# Fitting a nanobody to a helical face of a HEPN domain

How does a binder cover a surface where greasy and charged side chains lie side by side? The target, a SAV-6107-like HEPN domain-containing protein from Pseudonocardia, presents a mostly helical site with tryptophan, leucines and valines among arginines, histidines and acids. Burying nonpolar groups is generally favorable, but polar groups stripped of water need new partners.

Target sequence: MSNTAIHRLDVADRILHAPDLVEDGAWPRACTWLIRLALEHGLDDFWATHRPEVAQVSRRAQLLTLTRTIDSDLGSRATALWYALSRAAHHHAYELAPTGAELRTWHTDVHLLTEDLRSRSA

Starting nanobody: QVQLQESGGGLVQPGGSLRLSCAASGFTFDIAIMSWVRQAPGEGREWVSDIFPIVNLSYYADSVKGRFTIARDNVKNTLYLLMDSLKSDDTAVYYCARYTMDLGDGETPKYWGQGTQVTVSS

All structures and outcomes here come from computation, not from experiment. Residues are numbered sequentially along each chain, without an antibody numbering scheme. Each step makes one replacement in the baseline, the best design so far, and only a replacement that scores above it is kept.

## 1. Val55Ile

What does one extra carbon do in the binder's CDR2? Val55Ile is predicted to impair binding. Valine rests against target Val11, while the isoleucine variant cannot be placed with confidence. Space may be limited here.

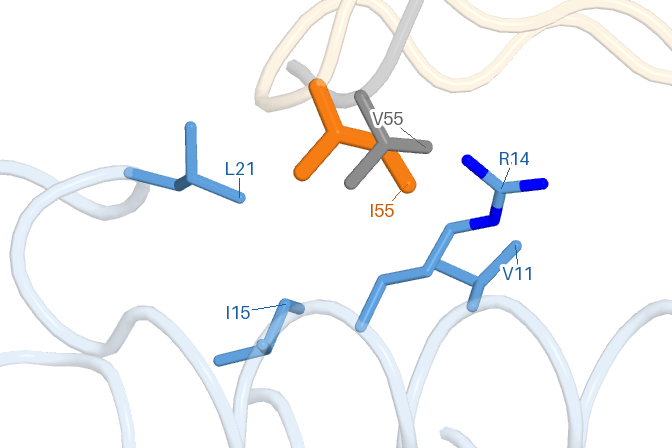
Val55Ile near target Val11, Arg14, Ile15 and Leu21, with the old side chain gray, the new one orange and target residues blue. Throughout, dashed lines are the polar contacts of just the one model drawn; the text follows the consensus of the predictions, so the two can differ.

## 2. Asp50Tyr

Can an aromatic ring stand in for an acid in CDR2? Asp50Tyr brings a large predicted loss. Aspartate forms a salt bridge with target Arg8, and no reliable arrangement emerges with tyrosine. The lost charge, the added bulk or both could be responsible.

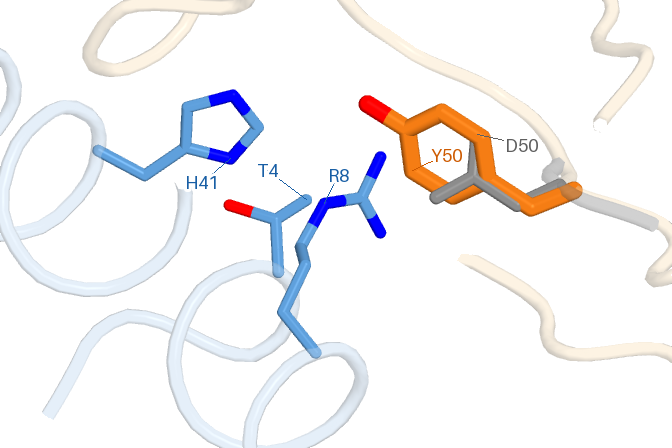
Asp50Tyr laid onto the baseline's pose, with target Thr4, Arg8 and His41.

## 3. Ile54Leu

Does it matter where a side chain branches? With Ile54Leu in CDR2, predicted binding is weaker. Isoleucine only grazes target Ile15, Leu21 and Val22, and the variant's placement is uncertain, so the contacts do little to explain the loss.

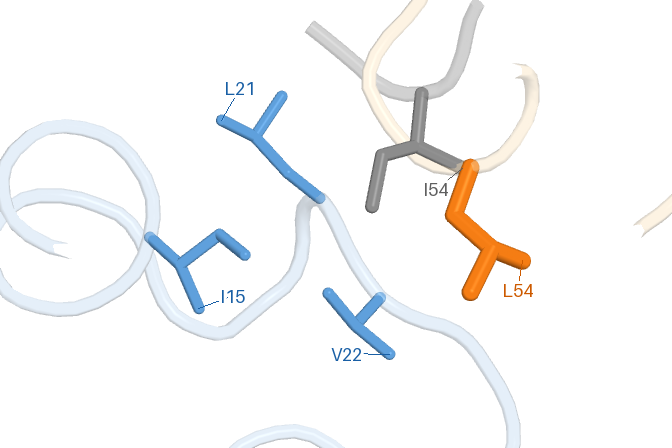
Ile54Leu beside target Ile15, Leu21 and Val22.

## 4. Asp105Pro

What happens when proline enters CDR3? Asp105Pro scores far below the baseline. Aspartate has no lasting contact with the target, yet the variant lacks a dependable binding geometry. Proline restricts the backbone and removes an amide hydrogen, so it may disturb the loop's shape.

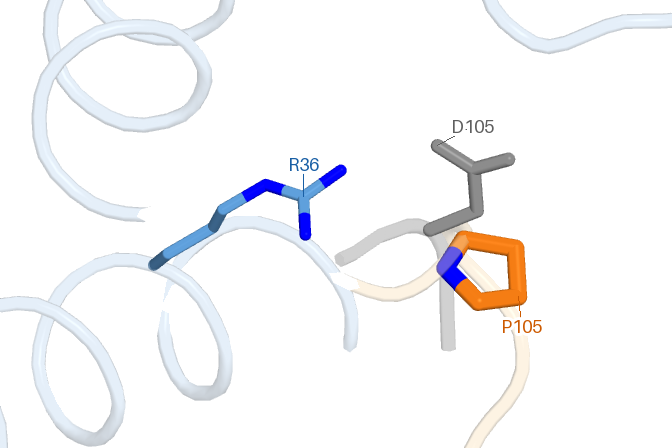
Asp105Pro with target Arg36.

## 5. Gly106Arg

And if the neighboring glycine gives way to a long, positive side chain? Gly106Arg leaves predicted binding about the same, so glycine stays. Where glycine brushes target Leu37, arginine hydrogen-bonds to the backbone of target Ala55 and Val57 but approaches the like charge of Arg59.

Binder Glu107 meanwhile gains packing on target Leu37 and loses its backbone hydrogen bond to His41 and its salt bridge to Arg59. The gains and costs appear to cancel.

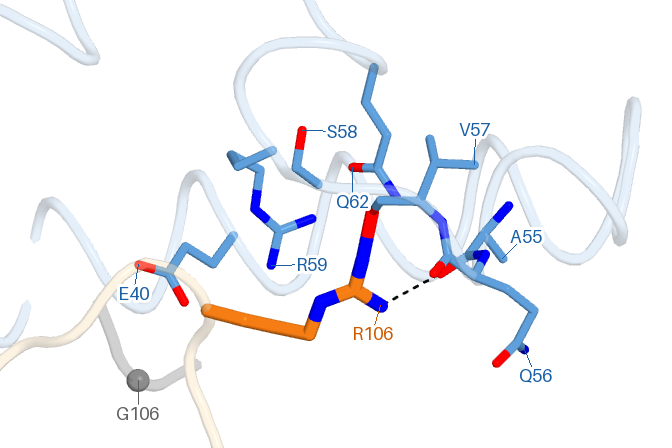
Gly106Arg among target residues including Glu40, Ala55, Val57 and Arg59.

## 6. Met101Ile

Will a branched side chain serve in place of a flexible one in CDR3? Predicted binding is much weaker with Met101Ile. Methionine lies against target Ala30 and Trp33, whereas the variant finds no convincing fit. Branching close to the backbone may keep isoleucine from following that surface.

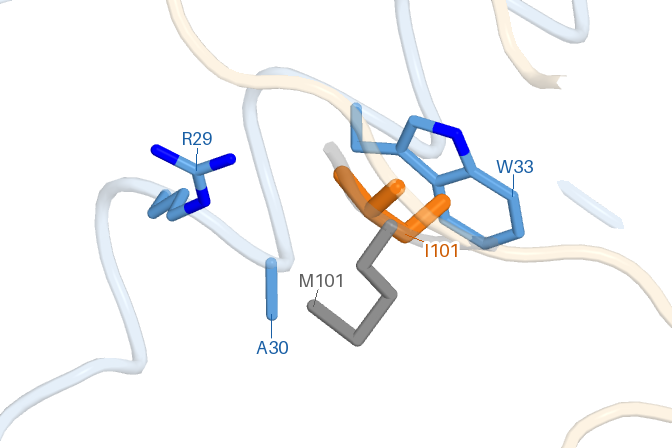
Met101Ile overlaid on the baseline's pose, with target Arg29, Ala30 and Trp33.

## 7. Glu107Gly

What comes of removing a CDR3 side chain altogether? Glu107Gly gives a large predicted gain and becomes the baseline. Glutamate makes a salt bridge to target Arg59 and packs against Glu40, but its charge lies close to the target acids Glu40 and Asp44. Glycine retains only the backbone hydrogen bond to target His41, and binder Phe52 gains packing on target Arg8.

Relief from repulsion plausibly outweighs the lost salt bridge, and a freer backbone may help too. A charge has to be judged against all its neighbors.

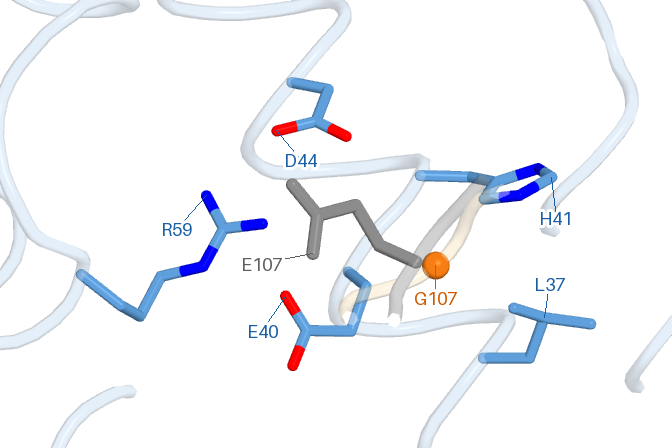
Glu107Gly with target Leu37, Glu40, His41, Asp44 and Arg59.

## 8. Asp102Lys

How does the loop respond when another of its acids turns positive? Asp102Lys scores far below the new baseline. Aspartate has no steady partner on the target, and the lysine variant adds a backbone hydrogen bond to target Arg36. That does not explain the loss, though a positive charge may be unwelcome near an arginine.

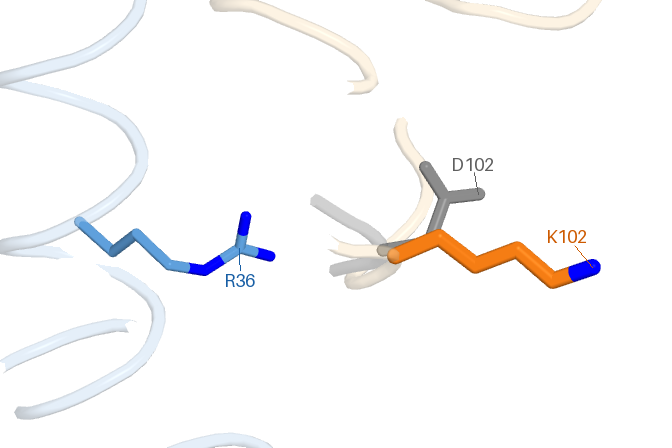
Asp102Lys near target Arg36, with the old binder laid onto the new pose.

## 9. Tyr99Leu

Does a purely nonpolar side chain suit position 99 in CDR3? Tyr99Leu is predicted to impair binding severely. Tyrosine packs against target Trp33 and Leu37 while hydrogen-bonding to Arg8. The variant yields no trustworthy model of the complex, but leucine cannot make that bond, which suggests that a polar group matters here.

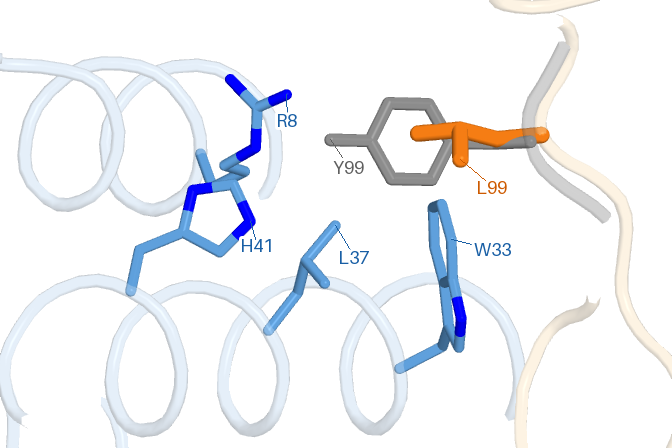
Tyr99Leu placed on the baseline's pose, with target Arg8, Trp33, Leu37 and His41.

## 10. Tyr99Glu

What about an acid at the same position? Tyr99Glu is predicted to improve binding and is carried forward. The hydrogen bond to target Arg8 becomes a salt bridge, packing on Leu37 remains, and a hydrogen bond to His41 appears, while the ring's contact with Trp33 goes.

Elsewhere, binder Met101 gains packing on target Arg29, and binder Thr108 hydrogen-bonds to target Trp33 and meets Leu37. Binder Ile54 and Leu103 lose packing on target Leu21 and His90 respectively, and binder Gly107 loses its bond to His41. Better pairing with Arg8 is a likely contributor, though these adjustments may share the credit.

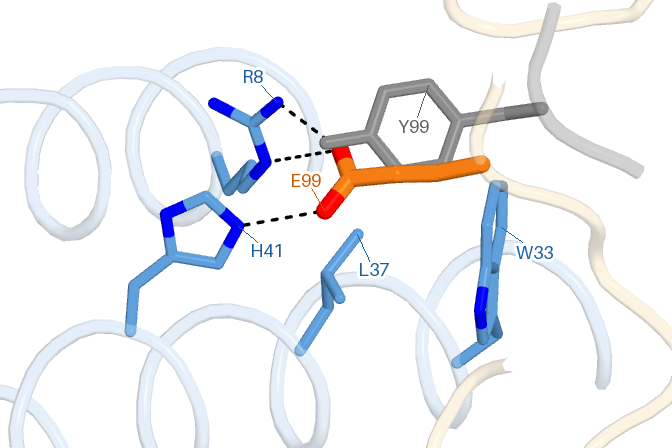
Tyr99Glu with target Arg8, Trp33, Leu37 and His41.

## 11. Ile33Trp

How does a much larger side chain fare in CDR1? Ile33Trp produces a predicted loss. The binder's isoleucine touches target Trp33, and its replacement reaches target Leu34 and Leu37 as well. However, binder Tyr59 loses packing on target Val11, and binder Thr108 loses its hydrogen bond to target Trp33. The added bulk seems to cost more elsewhere than it earns locally.

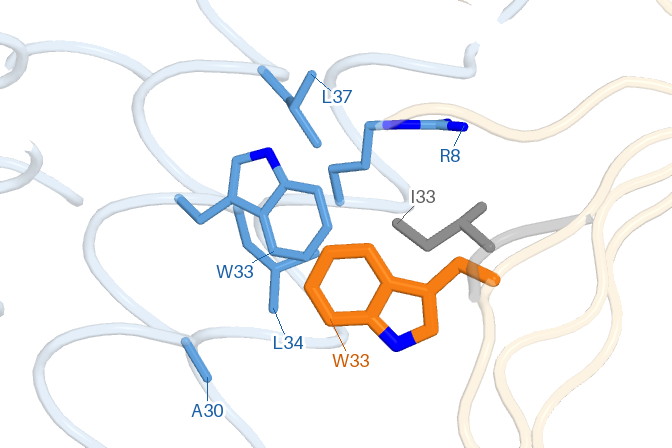
Binder Ile33Trp with target Arg8, Ala30, Trp33, Leu34 and Leu37.

## 12. Ile33Phe

What does a single ring do there? Ile33Phe scores far below the baseline. The complex is too uncertain to show what replaces isoleucine's contact with target Trp33. Both aromatics lose, and the smaller loses more, so shape probably matters beyond size alone.

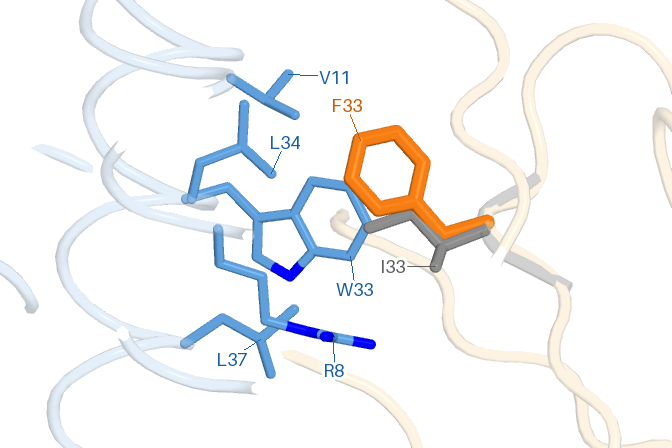
Binder Ile33Phe laid onto the baseline's pose, with target Arg8, Val11, Trp33, Leu34 and Leu37.

## 13. Thr100Ile

Does CDR3 need its hydroxyl at position 100? Thr100Ile scores about level with the baseline and is not kept. Either side chain only skims target Trp33. Binder Ile31 gains packing on that tryptophan, without evident benefit.

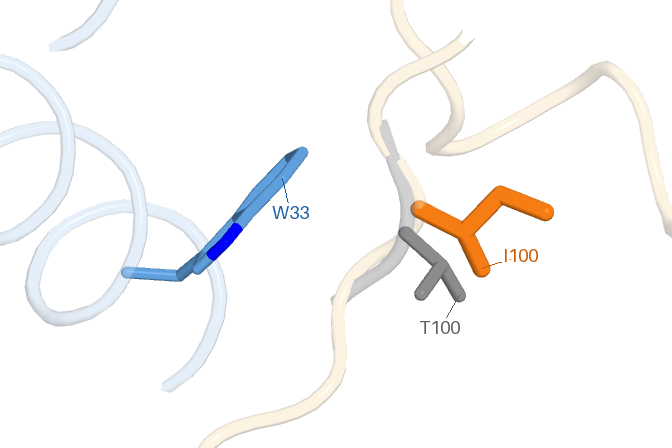
Thr100Ile beside target Trp33.

## 14. Leu57Ile

What follows from moving a branch at position 57 in CDR2? Predicted binding is essentially unchanged by Leu57Ile, and leucine stays. Both isomers lie against target Arg14, which may explain the tolerance, even though binder Glu99 loses packing on target Leu37 and binder Thr108 loses its hydrogen bond to target Trp33.

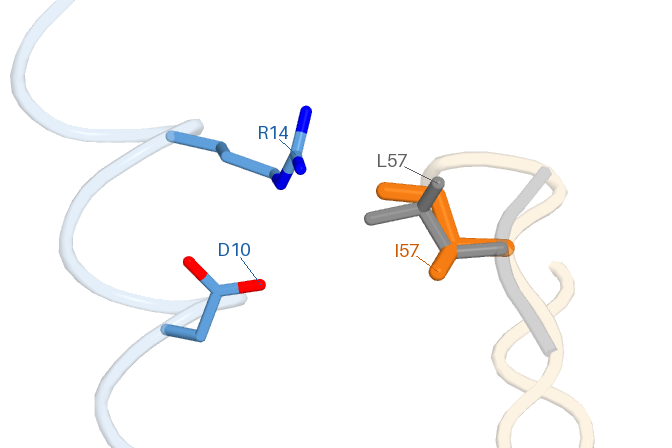
Leu57Ile with target Asp10 and Arg14.

## 15. Ile54Arg

Can position 54 in CDR2 carry a charge? Ile54Arg causes a large predicted loss. In this baseline isoleucine nestles against target Ile15 and Val22, whereas arginine finds no stable contact. The binder shifts, and its Val55, Met101 and Leu103 lose packing on target Val11, Arg29 and Trp33 respectively. Together with the leucine result, this suggests that both nonpolar character and shape count.

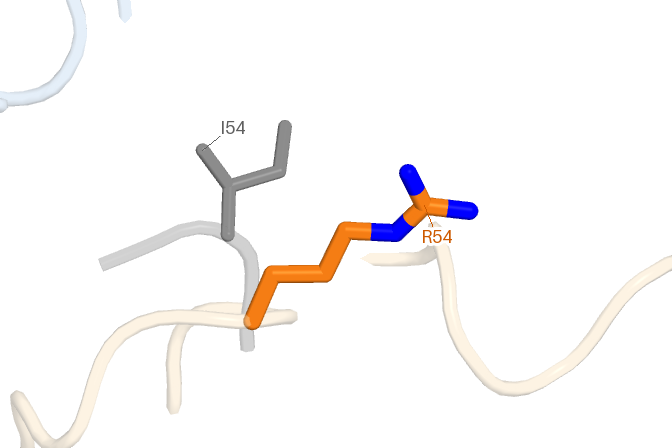
Ile54Arg with the old binder laid onto the new pose and no target residue near enough to draw.

## 16. Phe52Tyr

What difference does one added hydroxyl make in CDR2? Predicted binding is far weaker with Phe52Tyr. Both rings contact target Arg8, Val11 and Leu34, but binder Asp50 loses its salt bridge to Arg8, and binder Lys110 brings a like charge near that arginine.

Binder Glu99 gains packing on Arg8 but loses its hydrogen bond to target His41, and binder Trp47 loses packing on target Thr4. The hydroxyl appears to upset the polar network around the ring.

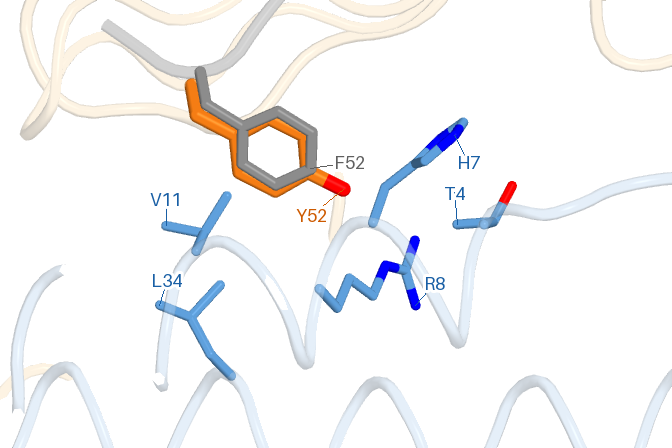
Phe52Tyr with target Thr4, His7, Arg8, Val11 and Leu34.

## 17. Thr108Leu

Is a larger, nonpolar side chain preferable at position 108 in CDR3? Thr108Leu scores below the baseline. Threonine hydrogen-bonds to target Trp33 and Glu40, adds a backbone bond to Glu40, and packs against Trp33 and Leu37. Leucine merely leans on Glu40, so the loss probably reflects both missing bonds and poorer packing.

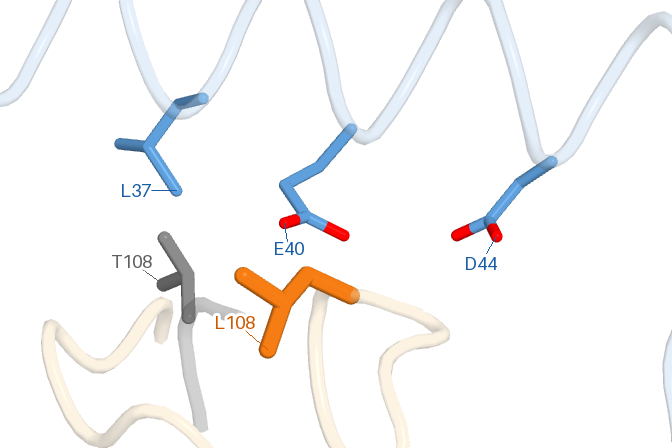
Thr108Leu with target Leu37, Glu40 and Asp44, the old binder laid onto the new pose.

## The resulting design

The best design carries Glu107Gly and Tyr99Glu. It scores far above the starting nanobody, and its interface is predicted with confidence.

Final sequence: QVQLQESGGGLVQPGGSLRLSCAASGFTFDIAIMSWVRQAPGEGREWVSDIFPIVNLSYYADSVKGRFTIARDNVKNTLYLLMDSLKSDDTAVYYCARETMDLGDGGTPKYWGQGTQVTVSS

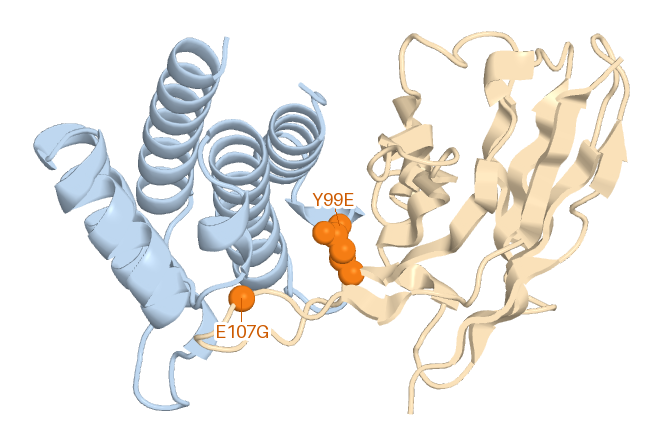
The final complex, with the target pale blue, the binder pale orange, and Tyr99Glu and Glu107Gly marked by orange spheres.

## What does this target want from a binder?

The predictions favor acids at binder positions 50 and 99, both paired with target Arg8, and a phenylalanine at 52 packed against that arginine. At position 107, near target Glu40 and Asp44, they prefer glycine to glutamate.

Around target Trp33, they favor the binder's Ile33, flexible Met101 and small, hydrogen-bonding Thr108. Along target Val11, Ile15 and Val22, they favor compact, nonpolar Ile54 and Val55 in the binder. Binder Trp47, Tyr59, Leu103 and Gly104 also carry modelled contacts but are untested, while positions 57, 100 and 106 each tolerate the one alternative tried.

The computed results argue against aromatics at binder positions 33 and 50, a hydroxyl on the ring at 52, positive charge at 54 or 102, and proline at 105. They also discourage trading the polar groups at 99 and 108 for leucine: on this mixed surface, the favored binder packs closely while keeping the target's polar groups paired.